User: My target is the avian CA074 protein: MEGSALLLQPGLAQRRLAAVLRAHPAPFMDVSAGRQRPALCAPAEAEAIRGHLAALLAHLGGAEATGPVSSSEVVPAGWNLCTVVGVLLGYPASYTFSMEEGAENCLALTPLRVFTVQASCPRIKDGLRVQIYSFSIPESLCTELREVLDAWCDELKEAFGAQSDFVDLCISSEVVSLPAVAL

My starting minibinder is: RRLNSPRNQFTAFGNDGNIEVTAFLFDADEYDSLQEIVEAFLEAFEDQFDVDLDDFDVTIDVDEDNGEADIELERKRDGDVPRISFYYLKLSS

Predicted complex (target, then binder):
């Protein structure tokens, strides 16, 4: 039996979970294979995902509150890991999809705006630029998510200004259309 | 895959002399200990940042009972010591 596990930083994870939980609109993009096009989740599905994120946030808060803790375990009943881990990786909006249809999606030949966050980290290696993370948003949803993306950009810039290990932040994007997308 | 694929990826971010790593998702059954998982992470770190860990004095301190790990990466040339720390969270099937 294969299980999944995470290595994470509880504080950073909590901040990322909290940011998504307060985002408006709820930033979950339904890309289920049965759909003709991507759309933000319906309220019921968005509330279920918020419940999963809130449960994880509460779990991490308990561990942090008690200092050193035993190895920790959660039961991810009904979780879409693409969604939850996307939030933990820092994505301002995450994909979700019906898992009953074999994890397929409706993104083939759909214009996707791919955001790339890059920086340098001189403490690790002089002159090296690294990709911090990259994520995509269906182009058709960027208007609906404009405020979410703007807030993410502002928060990311503020976070970079509050530390000195990663410098020369660059956020860029391009639109791609692919014959198949694996999530 | 590179489009929002979560497995065997991490992001890193600085916090006042520490490098915070979030969301290294992996198959827990492939490893016998947190020490082995940390070593697998360091291979991924080496690949993503295109560095040779032989350029560092690497100290790994694992607390298996509490599911915590700390890594110090002292650059041999100038002695700067970024730290990376983790909390292990198992996702029960």
């Amino acid at each position: 039996m294969e299980g999944s596990a995470l290595l994470l930083q509880p504080g950073l994870a909590q901040r990322r979970l909290a940011a998504v939980l307060r985002a408006h609109p709820a930033p979950f993009m339904d890309v289920s294979a049965g759909r003709q096009r991507p759309a933000l989740c319906a309220p019921a599905e968005a509330e279920a995902i918020r419940g999963h994120l809130a449960a994880l946030l509460a779990h991490l808060g308990g561990a942090e509150a008690t200092g050193p803790v035993s190895s920790s375990e959660v039961v991810p009943a009904g979780w879409n890991l693409c969604t939850v881990v996307g939030v933990l990786l820092g994505y301002p909006a995450s994909y979700t999809f019906s898992m009953e249809e074999g994890a397929e999606n409706c993104l083939a030949l759909t214009p996707l705006r791919v955001f790339t966050v890059q920086a340098s980290c001189p403490r690790i290696k002089d002159g090296l630029r690294v990709q911090i993370y990259s994520f995509s948003i269906p182009e058709s949803l960027c208007t609906e998510l404009r405020e979410v993306l703007d807030a993410w950009c502002d928060e990311l810039k503020e976070a970079f200004g509050a530390q000195s290990d990663f410098v020369d932040l660059c956020i860029s994007s391009e639109v791609v259309s692919l014959p198949a997308v694996a999530l | 895959r590179r489009l929002n694929s979560p497995r065997n990826q991490f992001t890193a971010f600085g916090n006042d002399g520490n490098i915070e790593v979030t969301a290294f998702l992996f198959d827990a059954d492939e490893y016998d200990s947190l020490q082995e998982i940390v070593e697998a992470f360091l291979e991924a770190f080496e690949d993503q940042f295109d560095v040779d860990l032989d350029d560092f004095d690497v100290t790994i301190d694992v607390d298996e009972d509490n599911g915590e790990a700390d890594i110090e990466l002292e650059r041999k040339r100038d002695g700067d010591v970024p730290r990376i720390s983790f909390y292990y969270l198992k996702l029960s099937s």

Where do they meet?

Expert: A binder loop and the last binder strand flank target strand S4 to L8. Other binder segments reach the target helix around V85, the loop around I124 and the patch around F160. Every structure and outcome here is computed, not measured.

User: Should I prioritize F24K+L25F?

Expert: In that binder loop, F24 touches target L7, and L25 touches target L6 and V85. Deprioritize the pair; predicted binding falls. K24 now meets target L6 and V85, and F25 meets target L7. The loop seems to slip, putting a charge against hydrophobic residues.

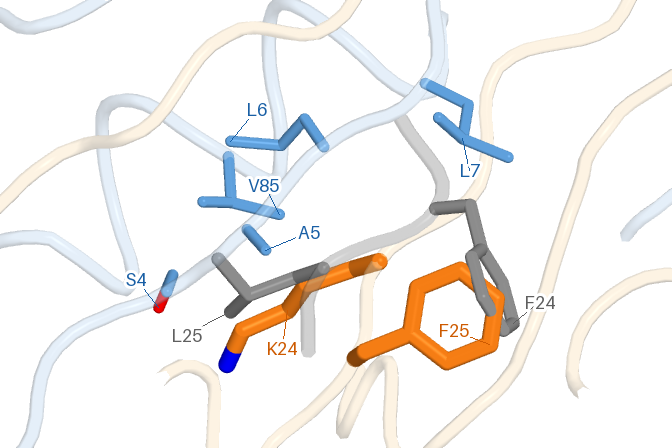
F24K+L25F beside target L6, L7 and V85, with old side chains gray, new ones orange and target residues blue. In every panel, a dashed line is a polar contact in that particular model; a bond that most other predictions lack is treated as absent in the text.

User: Should I expect L89F to leave binding intact?

Expert: Binder L89, on the last strand, contacts target L8 and S72 to V74. Expect a change for the worse. The ring reaches target H59 and L60 but leaves E73 and V74, suggesting a poorer fit than leucine.

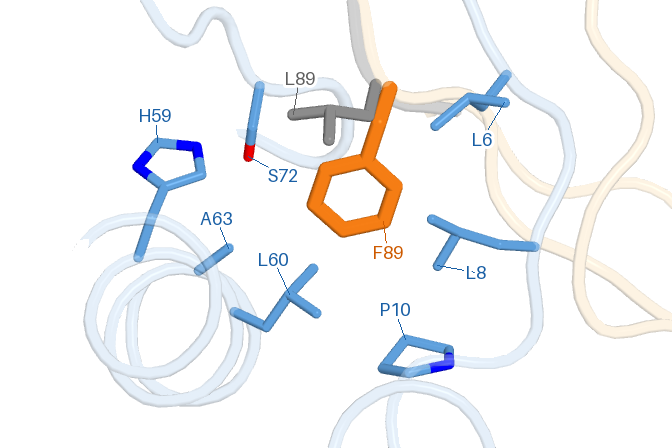
L89F near target L8, H59 and L60.

User: Does T22P+F26M lose affinity?

Expert: Binder loop residue T22 touches target L12, L88 and R16, while F26 covers target A5 to L7. No, it gains predicted affinity and becomes the running best. P22 pairs backbones with target Q9, and M26 keeps only the backbone bond to target A5. Proline may steady the loop, but neither mutation is tested alone.

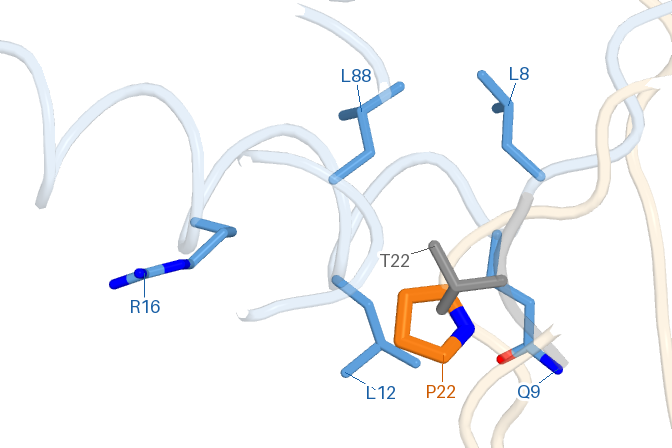
T22P near target Q9, L12 and R16.

User: Is Y87N worth prioritizing?

Expert: Binder Y87, on the last strand, lies against target L8 and P10. No, modelled binding drops. Asparagine keeps the backbone bond to target L8 but stops packing against it, so the ring's surface probably matters.

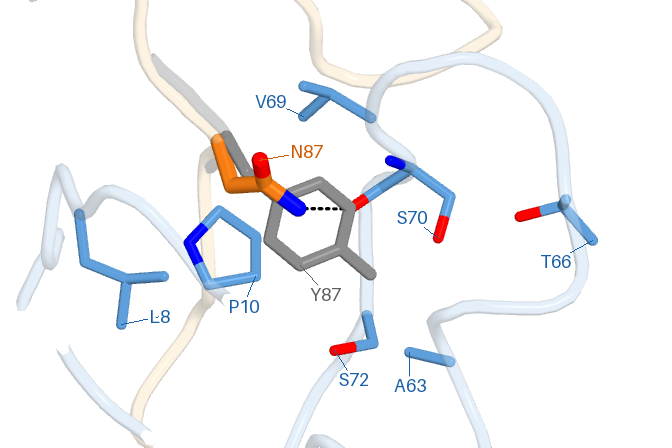
Y87N near target L8 and P10.

User: Would N4I+I19V change binding?

Expert: Binder loop residue N4 hydrogen-bonds to target S136, and strand residue I19 touches target I124 and F166. It would, for the worse, in the prediction. I4 instead meets target L178, and V19's backbone bonds to target Q9. Either the lost polar bonds or the lost packing could be responsible.

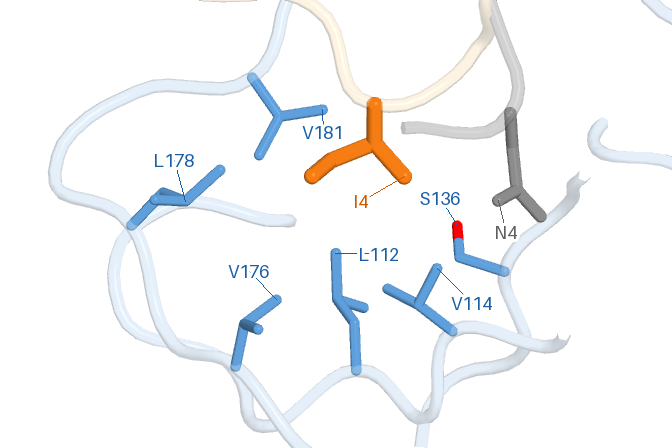
N4I near target S136 and L178, with the old binder laid onto the new pose.

User: Does A23L cost affinity?

Expert: Binder loop residue A23 rests on target L88. Yes, predicted affinity is lost. Leucine only grazes target L6 and L7, and binder P6 leaves target L81 and C82. The extra bulk probably shifts the binder.

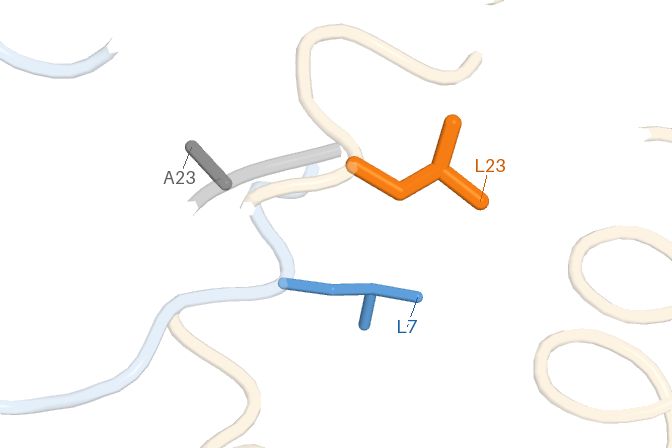
A23L near target L7, with the old binder laid onto the new pose.

User: Should M26P be a priority?

Expert: Binder M26 pairs backbones with target A5. Yes, predicted binding rises, and the running best now carries T22P+F26P. Proline lacks an amide hydrogen, loses that bond and only brushes A5, while binder F13 gains target Y133. The local contacts don't explain the improvement; a stiffer loop might.

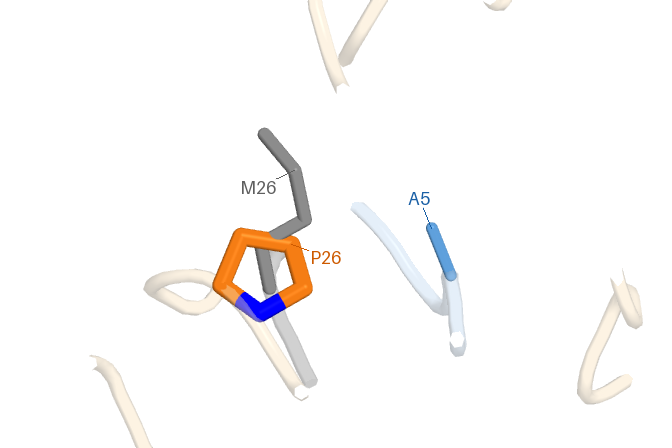
M26P beside target A5.

User: Does D80N+L89R leave binding intact?

Expert: On the binder's last strand, D80 forms a salt bridge with target R123, and L89 contacts target L6, L8, H59 and S72 to V74. Expect far weaker binding. N80 has no lasting contact, and R89 packs only against target L8. Removing a charge pair and charging a hydrophobic site could both hurt.

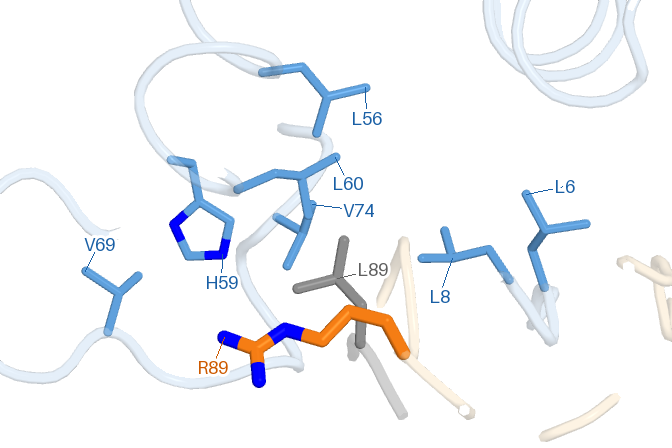
L89R near target L6, L8 and V74.

User: Does F45W+F56Y lose affinity?

Expert: Binder F45, in the helix, and F56, in a strand, both touch target I124. Yes, computed affinity falls. W45 keeps that contact, while Y56 trades packing for a hydrogen bond to the backbone of I124. That bond may not repay burying a hydroxyl, though tryptophan's bulk could also matter.

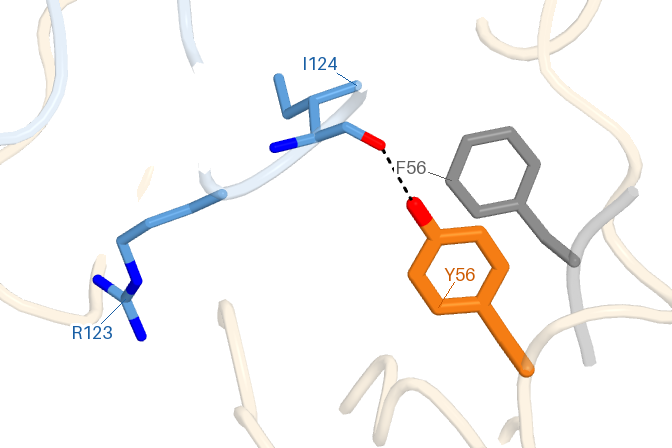
F56Y near target R123 and I124.

User: Should I put L91Q high on my list?

Expert: Binder L91 ends the last strand, among target L6, P76 and L81, and pairs backbones with target S4. No, predicted binding falls sharply. Glutamine loses all of these and touches only target V75. The pocket apparently needs a hydrophobic side chain to anchor the strand.

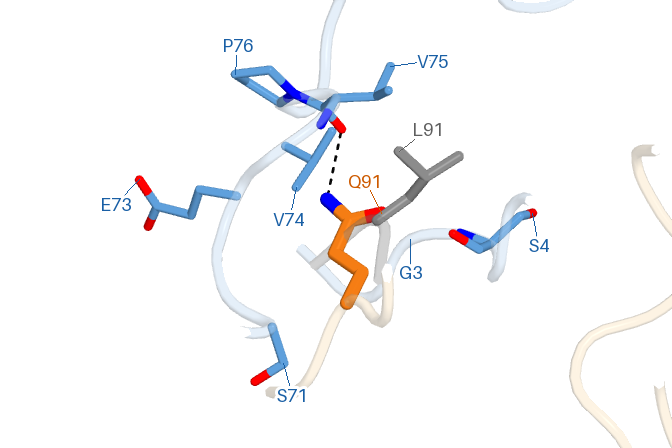
L91Q near target S4, V75 and P76.

User: Should I expect F13L+L73A to change binding?

Expert: Both are binder strand positions: F13 contacts target R16, Y133, L156 and F160, while L73 skims target I124. Expect a large change for the worse. L13 only grazes target A159 and F166, and A73 makes no stable contact. Leucine probably underfills the aromatic patch, and alanine may loosen the binder's own core.

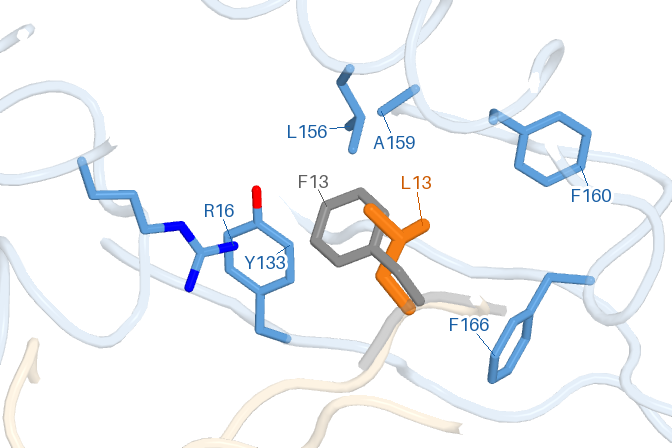
F13L near target Y133, F160 and F166.

User: Is affinity lost with Q48N+F86V?

Expert: Binder helix residue Q48 bonds to the backbone of target Q131, and strand residue F86 covers target L7 and L8. Yes, much of the predicted affinity goes. N48 scarcely reaches target Q131, and V86 retains only target L7. Both side chains may be too short, but the trial cannot separate them.

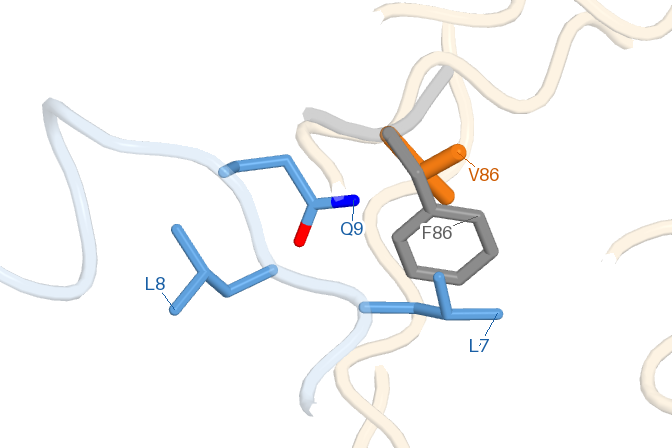
F86V near target L7 and L8.

User: Would you prioritize P22L+F49Y?

Expert: Binder P22 bonds to target Q9 and touches L12 and R16; binder helix residue F49 meets target V130 and F166. No, modelled binding drops steeply. L22 moves to target L8, L88 and L89, losing the backbone bond, and Y49 swaps target F166 for I124. Leucine may pull the loop out of place, though the tyrosine could contribute.

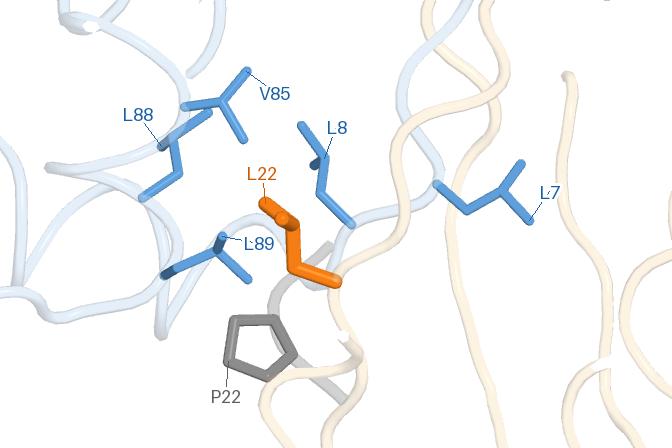
P22L near target L8, L88 and L89, with the old binder laid onto the new pose.

User: Will V51Q+F86I leave binding intact or change it?

Expert: Binder loop residue V51 touches target K125, and binder F86 sits on target L7 and L8. Predicted binding becomes far worse. The complex is too uncertain to read new contacts from. Both trials that remove the F86 ring fare badly, hinting that it matters, although each includes a second mutation.

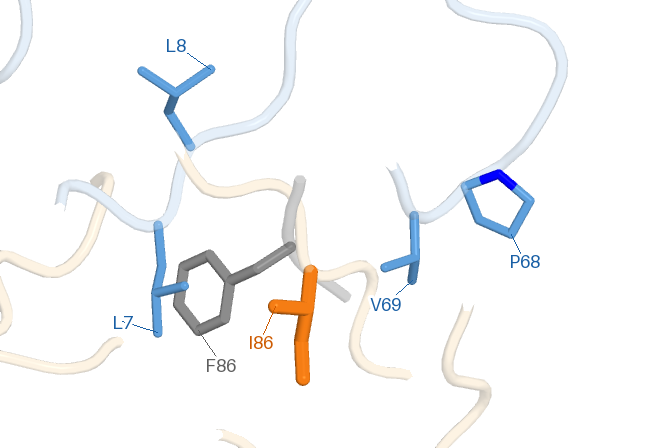
F86I near target L7 and L8.

User: Does the G67H+P82L variant lose affinity?

Expert: In the binder's strands, G67 has no regular target partner, and P82 touches target R123 and I124. No, it gains predicted affinity and becomes the running best. H67 packs against and hydrogen-bonds to target S72, while L82 keeps proline's partners. The new bond or a better hydrophobic fit could explain the gain.

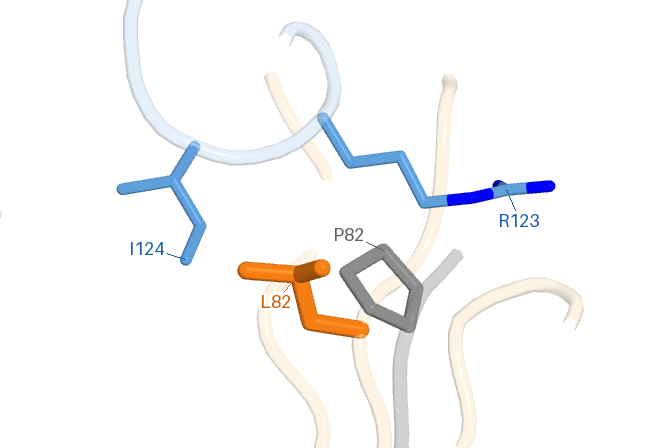
P82L near target R123 and I124.

User: Which design is best overall?

Expert: The one carrying T22P+F26P+G67H+P82L, which has a confidently modelled interface and is predicted to bind far better than the start: RRLNSPRNQFTAFGNDGNIEVPAFLPDADEYDSLQEIVEAFLEAFEDQFDVDLDDFDVTIDVDEDNHEADIELERKRDGDVLRISFYYLKLSS

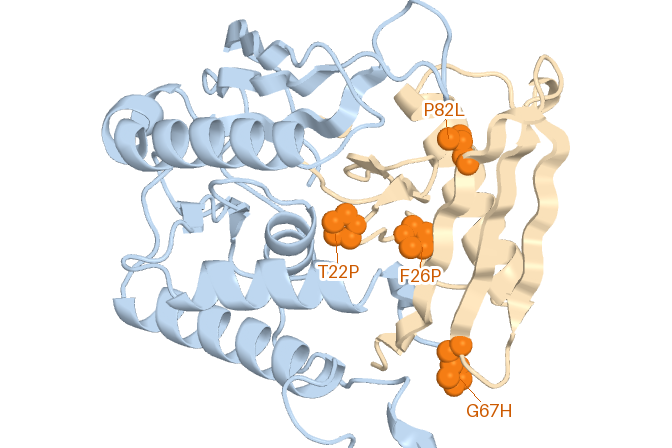
The final complex, with the target pale blue, the binder pale orange and side chains that differ from the start as orange spheres.

User: What does this target want from a binder?

Expert: The predictions favor backbone pairing along both sides of target S4 to L8, supported by hydrophobic side chains. Single mutations argue for leucine at binder positions 89 and 91, an aromatic ring at 87, a small residue at 23 and proline at 26.

Paired mutations less firmly support phenylalanine at binder 13 and 86, proline at 22, histidine at 67 and leucine at 82. They also suggest keeping binder N4, Q48 and D80 as polar partners for target S136, Q131 and R123.

Avoid putting polar or charged groups in the hydrophobic sites, shrinking the aromatic anchors, or adding bulk at binder 23 and 89.